Mutations in an antibody Fv against an HsdR N-terminal domain-containing protein

The target was the type I restriction enzyme HsdR N-terminal domain-containing protein from a Bacteroidales bacterium.

Target sequence: MQAKQGLEMSQIFDPIRKKYVARTPEEEVRQYIISLLLEKLLIPSSHIAVEQGFKYNDLQYRADIVVYDSHLTPVMLVECKAPSVSLSDSVIEQVVRYNFVLKVAYIMISNGNKTYLCKWNPQEEKYIFADDIPTYEQLNAQ

Starting Fv, numbered sequentially along each chain: VH: QVQLQQSGPELEKPGASVKISCKASGYTSLFVTMNWVKQSHGKSLEWIGLIDVDLGTTSYNQKFRGKATLTVDKSSSTAYMDLLSLTSEDSAVYFCARVNLFLEGNFYWGSGTPVTVSS VL: DIELTQSPAIMSASPGEKVTMTCSASSSNNDFHWYQQKSGTSPKRWIYDISNLESGVPGRFSGSGSGNSYSLTISSVEAEDDATYYCQQKLFMTLTFGSGTKVEIK

Structure prediction before any mutation:
Amino acid sequence: MQAKQGLEMSQIFDPIRKKYVARTPEEEVRQYIISLLLEKLLIPSSHIAVEQGFKYNDLQYRADIVVYDSHLTPVMLVECKAPSVSLSDSVIEQVVRYNFVLKVAYIMISNGNKTYLCKWNPQEEKYIFADDIPTYEQLNAQ
Amino acid sequence: QVQLQQSGPELEKPGASVKISCKASGYTSLFVTMNWVKQSHGKSLEWIGLIDVDLGTTSYNQKFRGKATLTVDKSSSTAYMDLLSLTSEDSAVYFCARVNLFLEGNFYWGSGTPVTVSS
Amino acid sequence: DIELTQSPAIMSASPGEKVTMTCSASSSNNDFHWYQQKSGTSPKRWIYDISNLESGVPGRFSGSGSGNSYSLTISSVEAEDDATYYCQQKLFMTLTFGSGTKVEIK
């Protein structure tokens, strides 16, 4: 069919970065999760960062999505996987281990079809699965 | 443990409309969707579309755009499907199926609502 | 859109036989499941995420798949396995069923 249709199918709009980005299976998941954060958890777009790099103890880290509370402190990290990636216990543990040093309140892992939420438990000094996903109001009350 | 109660059988004339319902035992999660599936006698299952029970947003199979309309009444935990301009090809059993996408959601099927369109 | 091509449409088997049915997907990177439907009942998810049996599903059932090709196998069929089996795939807010494989136990 038309070449213009092919071009539009090769890119997807990112409302956080306010630009079109390459459409990959993982990017489709990332954009789907961003829409849920905005529309269901009511997180302001100004408090979401996408593919943000930062340093901690001289090590470089990069998170797929970072949610900041009203004091601009990271409160949730989101790791997006392509839909073909199964979210086994070992995959979840790897994501948690990679982000562990930041000790944010929540780590979310999603492949677009399944989504897991891990909450920091200070008594056991580890992340445990959460039963509920917090709204932005609940994230700010920490 | 979730139960879906669908409305009873419908008999209609060509050109009419019908509204069938699917009541759930409460919508307790932000990530619940209600799906609708058509099964004609002796034929395969066809996905019609889904509705996000919290936001009311919909996604349709293109074949059913203009034929089916999905709505939800959050206060009564009831999802609805309207079928418009009925023809004999709309005679089928229509299932609702609930999905909770958070933490390994399962699909829960209703018992089905038969719709018969005859002249 | 997702397309699923399921085969065969119908098969007959004697008790104790091994049967295998297949499903080809037009799109990779999607969530894939098998459903069982007996006459007069709603479909039931039977195998989820390619190879995981639902609770109460007999161990004679198995699922496998790689790339765009998926299989459901019954190692030794029994009379209660007489049903239609559907593959099903989901990506985000889009869902599709295969045309079904009717298994008739003689």

All structures and binding outcomes here were predicted by computation, and none was measured in an experiment.

Mutant 1. The starting Fv served as the template, the best design so far. VL Asn30 in CDR-L1 was changed to Asp, and VL Lys90 in CDR-L3 to Leu. Asn30 had no consistent contact with the target, and Lys90 only grazed target Asn113. Predicted affinity was essentially unchanged, and the template was kept. Asp30 lay against target Ser86 and hydrogen-bonded to it, while Leu90 rested on Asn113 and made a backbone hydrogen bond there. These polar loop contacts may have been worth little more than the contacts with water they replaced.

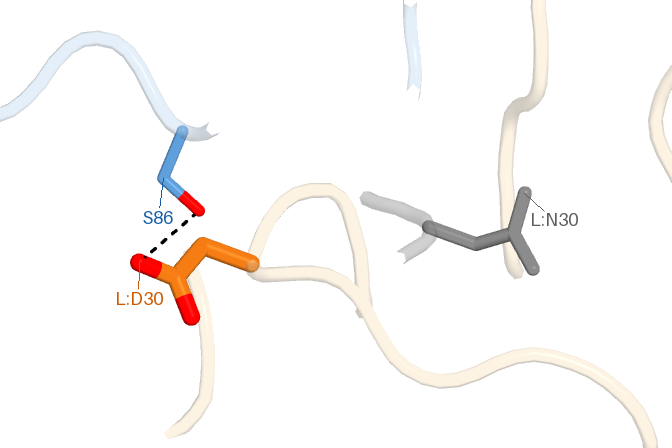
VL Asn30 to Asp near target Ser86, with the old binder laid onto the new pose; in the close-ups the old side chain is gray, the new one orange and target residues blue. Each close-up shows one of several predicted models, with close polar atoms joined by dashes; the text counts only contacts that most of the models share.

Mutant 2. VH Phe102 in CDR-H3 was changed to Leu. The ring had rested on target Leu117, Asp131 and Ile133, where a strand lies next to a loop. The mutation left predicted affinity about where it was, and was not adopted. Leu102 kept Asp131 and Ile133 and exchanged Leu117 for Thr115. This patch seemed to accept an aliphatic hydrophobe as readily as an aromatic one.

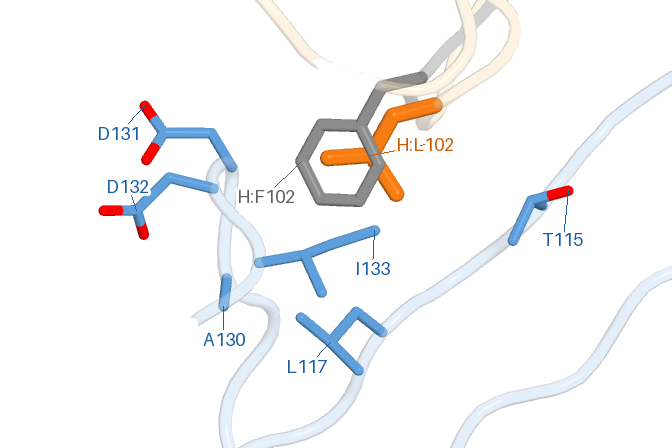
VH Phe102 to Leu among target Thr115, Leu117, Asp131 and Ile133.

Mutant 3. VH Glu104 in CDR-H3 was changed to Leu, and VL Phe92 in CDR-L3 to Tyr. Glu104 had only brushed target Lys114 and Tyr116. Phe92 had nestled among target helix residues Glu28, Val29 and Tyr32 and loop residues Pro83 and Gly112, with a backbone hydrogen bond to Asn113. Predicted affinity fell, and both mutations were dropped. Leu104 leaned on Tyr116, and VL Asn30 gained a hydrogen bond to the backbone of target Ser84. Tyr92 kept Val29, Gly112 and the bond to Asn113, but lost Glu28, Tyr32 and Pro83. The added hydroxyl may have fitted poorly in a snug pocket, although losing the VH Glu104 charge could also have mattered.

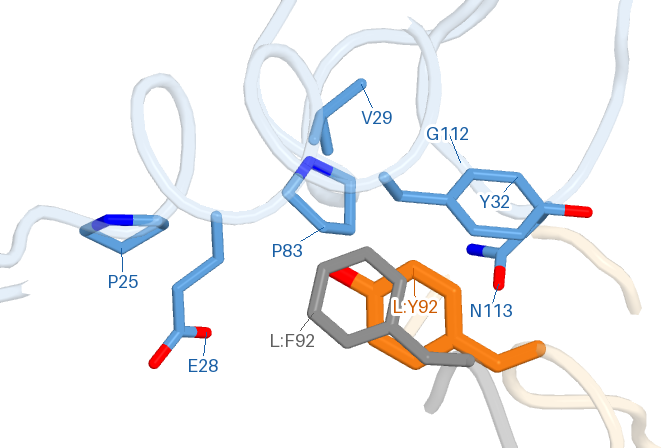
VL Phe92 to Tyr among target Glu28, Val29, Tyr32, Pro83, Gly112 and Asn113.

Mutant 4. VH Asp54 in CDR-H2 was changed to Tyr, and VH Phe102 to Pro. Asp54 had formed a salt bridge with Lys40 on a target helix, and Phe102 had covered target Leu117, Asp131 and Ile133. Predicted affinity fell sharply, so the template stayed. The complex could not be modelled reliably, leaving the new contacts unknown. Tyrosine replaced a charge with a bulky ring, and proline shortened a hydrophobic side chain while restricting the CDR-H3 backbone. Either could have been responsible.

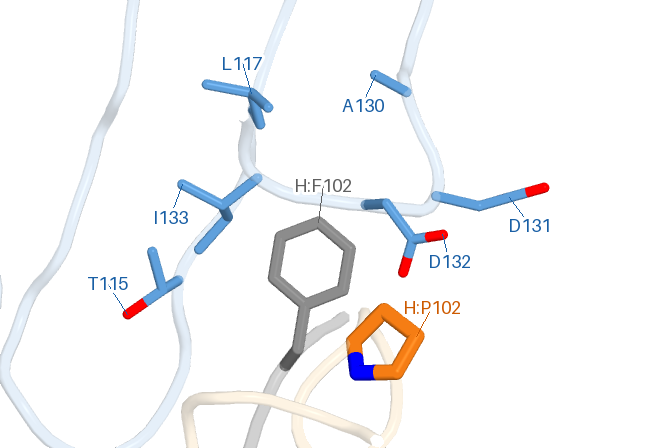
VH Phe102 to Pro beside target Thr115, Leu117, Asp131 and Ile133.

Mutant 5. VL Asp49 in CDR-L2, which had formed a salt bridge with Lys114 in a target loop, was changed to Thr. A large fall in predicted affinity followed, and the mutant was discarded. No dependable binding position emerged. Since this was the only mutation, the loss could be assigned to position 49. Threonine can hydrogen-bond but cannot balance a lysine's charge, which suggested that the ion pair helped to anchor VL.

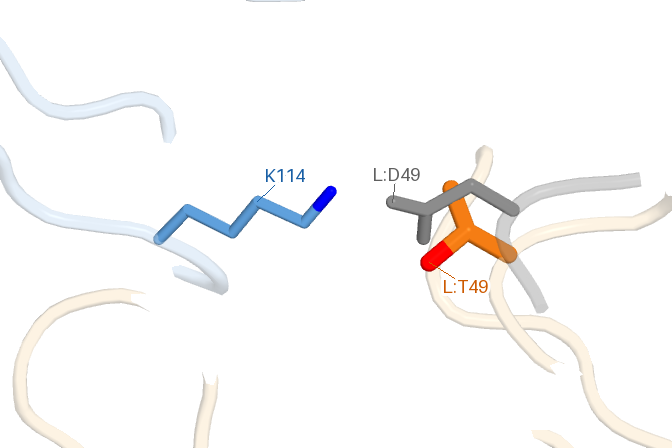
VL Asp49 to Thr opposite target Lys114.

Mutant 6. VH Phe102 was changed to His, and VL Phe92 to Arg. The first ring had lain on target Leu117, Asp131 and Ile133, and the second had filled the pocket between target Val29, Tyr32 and Pro83. Predicted affinity fell steeply, and neither mutation was retained. The modelled arrangement was too uncertain to give contacts. Both mutations put polar groups against largely nonpolar surfaces, where shedding water would probably be costly, but their effects could not be separated.

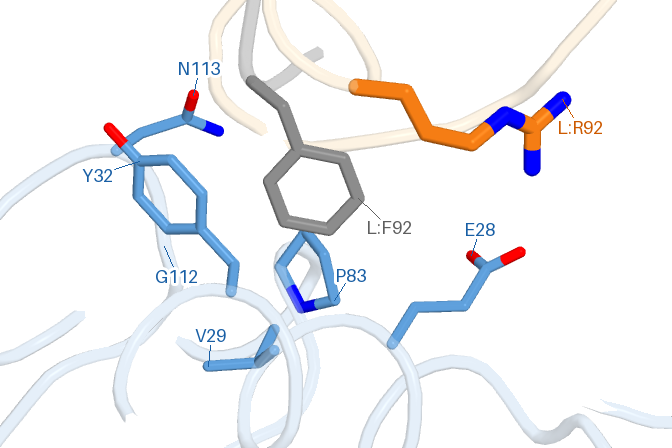
VL Phe92 to Arg, laid onto the template's pose, with target Glu28, Val29, Tyr32, Pro83, Gly112 and Asn113.

Mutant 7. VH Leu103 in CDR-H3 was changed to Ala, and VL Asp49 to Val. Leu103 had no stable partner on the target, whereas Asp49 had paired with target Lys114. The pair caused a large fall in predicted affinity and was set aside. The Fv could not be placed with confidence. In light of mutant 5, removing the VL carboxylate was probably enough to account for this, so little was learned about VH Ala103.

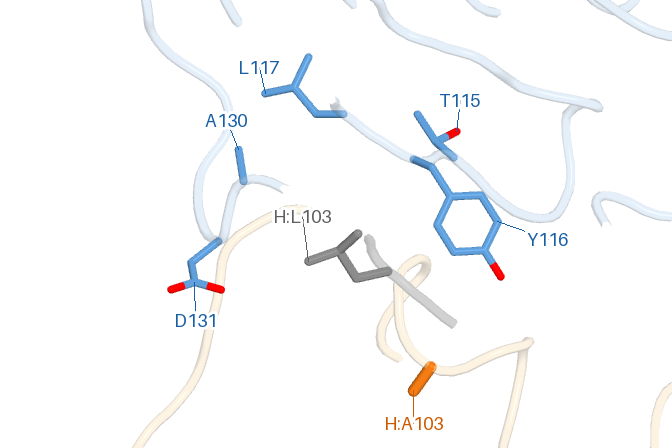
VH Leu103 to Ala, laid onto the template's pose, near target Thr115, Tyr116 and Leu117.

Mutant 8. VL Asp49, the salt-bridge partner of target Lys114, was changed to Tyr on its own. Predicted affinity again fell sharply, and Asp49 stayed in the template. No trustworthy complex was obtained. An aromatic ring can sometimes interact favorably with a lysine, but here it apparently stood in for the negative charge no better than the smaller neutral residues had.

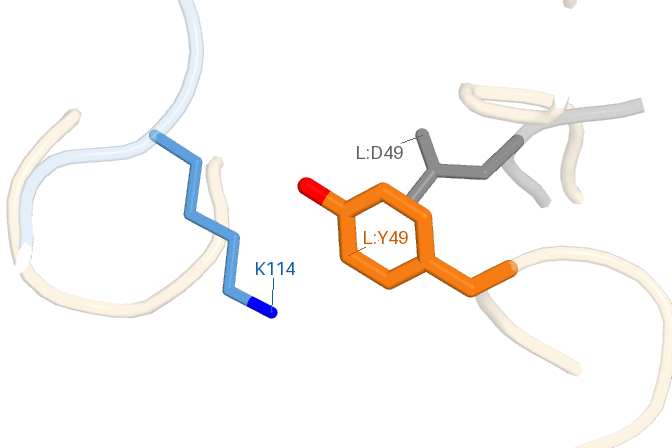
VL Asp49 to Tyr opposite target Lys114.

Mutant 9. VH Asp54 was changed to Thr, and VL Asp31 in CDR-L1 to Glu. Asp54 had been paired with target Lys40, and Asp31 had rested on target Asn113. Predicted affinity held level, and the template was unchanged. Thr54 still touched Lys40, without a salt bridge. The longer Glu31 kept Asn113 and formed a salt bridge with target Lys114, while VL Phe92 lost its backbone hydrogen bond to Asn113. Gains and losses may have cancelled. The VH Asp54 charge appeared dispensable in this combination, perhaps because VH Asp52 had also paired with Lys40 in the template.

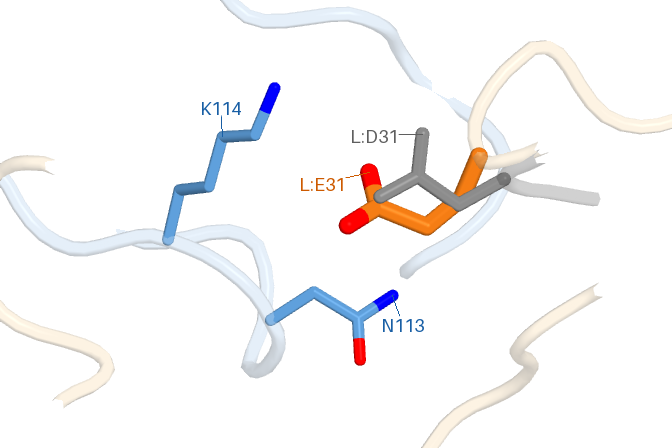
VL Asp31 to Glu beside target Asn113 and Lys114, with the old binder laid onto the new pose.

Mutant 10. VH Phe102 was changed to Leu, and VL Leu91 in CDR-L3 to Tyr. Phe102 had contacted target Leu117, Asp131 and Ile133, and Leu91 had touched only target Pro83. Predicted affinity rose, and this mutant became the template with both mutations. Leu102 sat against Thr115, Asp132 and Ile133, and Tyr91 spread across Pro83 and Ser84. Because Leu102 alone had been neutral in mutant 2, Tyr91 was the likelier source of the gain, though the two may have acted together. Aromatic rings stack well on proline, and a hydroxyl suits a polar loop edge.

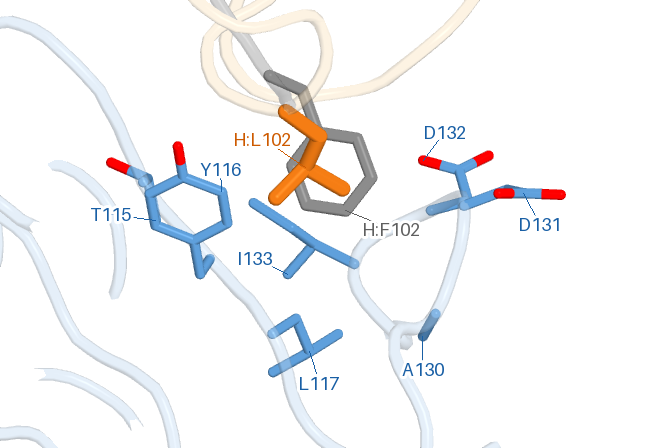
VH Phe102 to Leu among target Thr115, Leu117, Asp131, Asp132 and Ile133.

Mutant 11. VH Leu103, which still had no lasting contact with the target, was changed to Gly. This raised predicted affinity, and Gly103 was carried into the template. Its backbone formed a hydrogen bond with the backbone of Thr115 in a target strand. Removing the branched hydrophobic side chain probably let CDR-H3 settle against the edge of that strand.

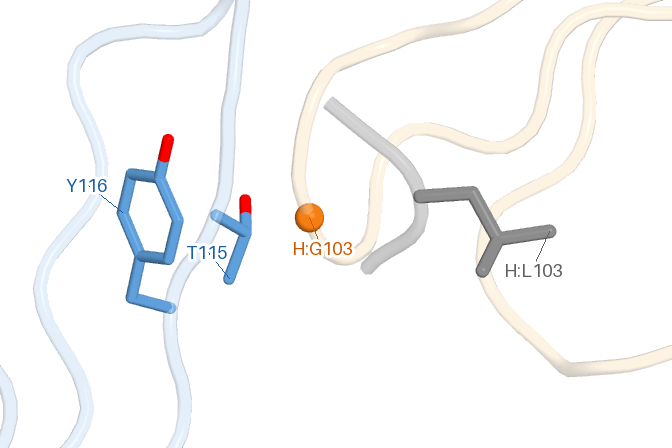
VH Leu103 to Gly beside target Thr115 and Tyr116.

Mutant 12. VH Gly103 was changed to Asn, and VL Asn30 to Asp. Gly103 had made the backbone bond with target Thr115, and in this template Asn30 lay against target Ser86. There was no appreciable change in predicted affinity, so neither was adopted. Asn103 preserved the Thr115 bond, touched target Tyr116 and hydrogen-bonded to the backbone of target Ala130. Asp30 added a hydrogen bond to Ser86, but VL Asp31 lost one to target Asn113. The backbone pairing therefore did not require glycine. Asparagine also tolerates unusual backbone angles, which may explain why both allowed it and leucine had not.

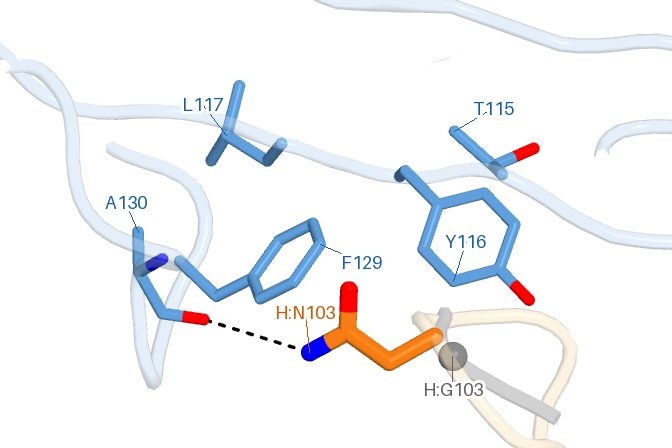
VH Gly103 to Asn near target Thr115, Tyr116 and Ala130.

Mutant 13. VH Leu30 in CDR-H1 was changed to Phe, and VH Leu55 in CDR-H2 to Ile. Leu30 had touched target Lys40 and Ile133, and Leu55 had lain along the target helix at Tyr32, Ser35, Leu36 and Glu39. Predicted affinity stayed much the same, as did the template. Phe30 additionally reached target Leu36 and Leu41, while Ile55 gave up Ser35. This helix face seemed tolerant of different hydrophobic shapes, though a gain at one position could have masked a loss at the other.

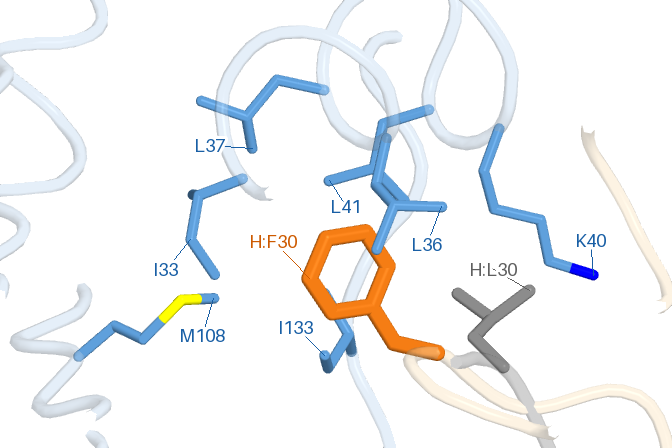
VH Leu30 to Phe among target Leu36, Lys40, Leu41 and Ile133.

Mutant 14. Two CDR-H1 mutations were combined, VH Phe31 to Pro and VH Thr33 to Gln. Phe31 had contacted target Leu36, Met108, Thr115 and Ile133, and Thr33 had only skimmed target Tyr32. Predicted affinity rose, and both entered the template. Pro31 kept just Leu36 and Ile133, Gln33 remained marginal to Tyr32, and VH Asp52 came to rest on Tyr32. These contacts did not clearly explain the gain. Proline may have stiffened the loop, or the smaller residue may have let the neighboring CDR-H2 seat better, but neither mutation was tested alone.

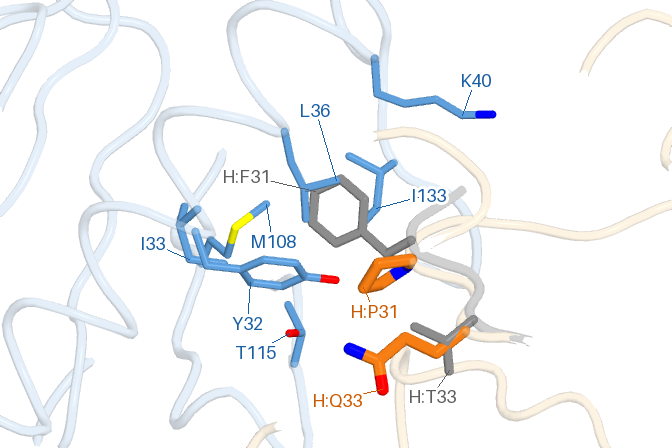
VH Phe31 to Pro and VH Thr33 to Gln near target Tyr32, Leu36, Met108, Thr115 and Ile133.

Mutant 15. VL Tyr91 was changed to Phe, and VL Phe92 to Met. Tyr91 had covered target Pro83 and Ser84, and Phe92 had occupied the pocket of target Glu28, Val29, Tyr32, Pro83 and Gly112. Predicted affinity fell a long way, and the template was retained. Phe91 lost Ser84 and Met92 lost Gly112, while their other contacts survived, including the backbone bond to target Asn113. The fall was larger than these differences would suggest. The hydroxyl at 91, the rigid ring at 92, or both may have mattered for close fit.

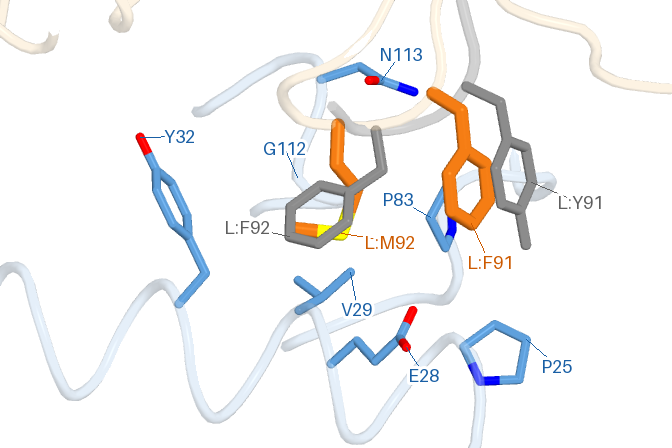
VL Tyr91 to Phe and VL Phe92 to Met near target Glu28, Val29, Tyr32, Pro83, Gly112 and Asn113.

Mutant 16. VL Asp31 was changed to Ser, and VL Tyr91 back to Leu. In this template Asp31 lay on target Asn113, hydrogen-bonded to it and formed a salt bridge with target Lys114. Tyr91 rested on target Pro83 and Ser84. The result was a fall in predicted affinity, and the mutant was not kept. Ser31 and Leu91 each only grazed Asn113. VL Phe92 lost its backbone bond to that residue, although VL Lys90 now pressed against it. The mutant had given up both an ion pair and the cover over Pro83, and either loss could have contributed.

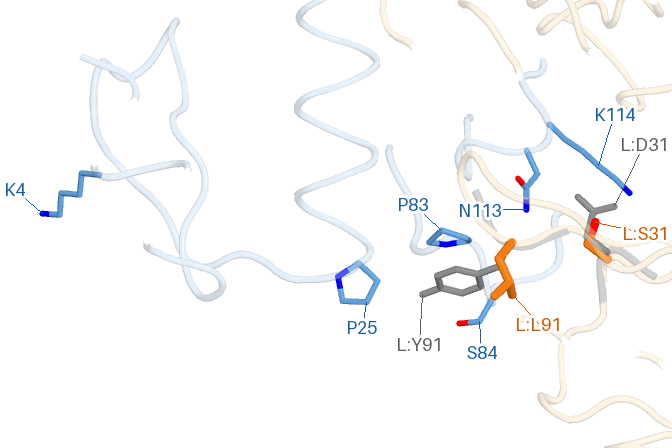
VL Asp31 to Ser and VL Tyr91 to Leu near target Pro83, Ser84, Asn113 and Lys114.

Mutant 17. VL Asp49 was changed to Ile, and VL Phe92 to Glu. Asp49 had paired with target Lys114, and Phe92 had filled the pocket beside target Glu28 and Val29. Predicted affinity fell heavily, and the template stood. The model gave no reliable placement of the Fv. As before, the missing charge at 49 was probably sufficient. A carboxylate in a largely nonpolar pocket next to target Glu28 would also be expected to be unfavorable.

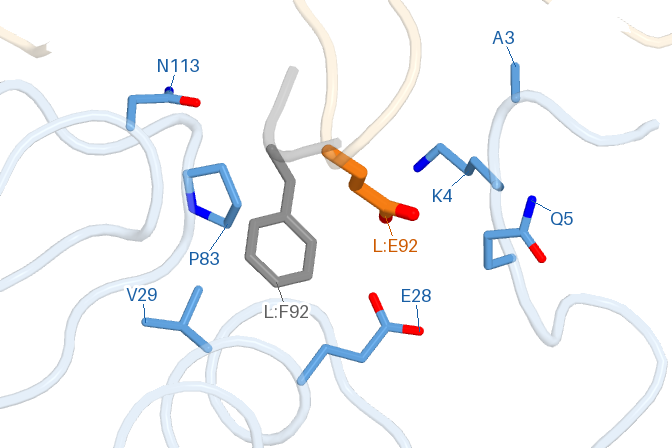
VL Phe92 to Glu, laid onto the template's pose, with target Glu28, Val29, Pro83 and Asn113.

The best design overall was mutant 14. It carried VH Phe31 to Pro, Thr33 to Gln, Phe102 to Leu and Leu103 to Gly, together with VL Leu91 to Tyr. Its predicted affinity was far higher than that of the starting Fv, and its interface was modelled with confidence.

Final Fv: VH: QVQLQQSGPELEKPGASVKISCKASGYTSLPVQMNWVKQSHGKSLEWIGLIDVDLGTTSYNQKFRGKATLTVDKSSSTAYMDLLSLTSEDSAVYFCARVNLLGEGNFYWGSGTPVTVSS VL: DIELTQSPAIMSASPGEKVTMTCSASSSNNDFHWYQQKSGTSPKRWIYDISNLESGVPGRFSGSGSGNSYSLTISSVEAEDDATYYCQQKYFMTLTFGSGTKVEIK

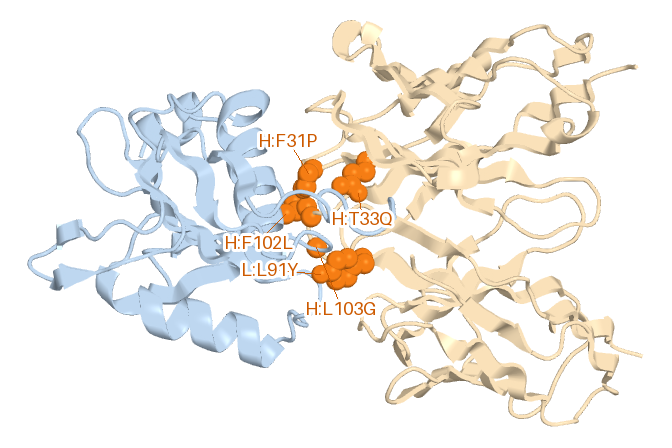
The whole final complex, with the target pale blue, the binder pale orange and side chains that differ from the start shown as orange spheres.

On the VL side, the predictions favored a carboxylate facing target Lys114, supplied by Asp49 and joined in the final design by Asp31. They favored phenylalanine at 92 in the pocket between target Val29, Tyr32 and Pro83, and tyrosine at 91 over target Pro83 and Ser84. On the VH side, they favored backbone pairing with target Thr115, made by Leu101 and Gly103, with Asn also accommodated at 103. Leu or Phe suited position 102 against target Ile133. The target helix from Tyr32 to Lys40 was met by compact hydrophobes at VH 31 and 55, with VH Asp52 hydrogen-bonding to Tyr32 and VH Asp54 making an apparently less critical salt bridge to Lys40.

The clearest change to avoid was a neutral residue at VL 49. Every mutant that replaced VL Phe92 or VL Tyr91, or put Pro or His at VH 102, also had lower predicted affinity, though always alongside a second mutation. Extra contacts at VL 30 or VH 30 brought no predicted gain in the combinations tried.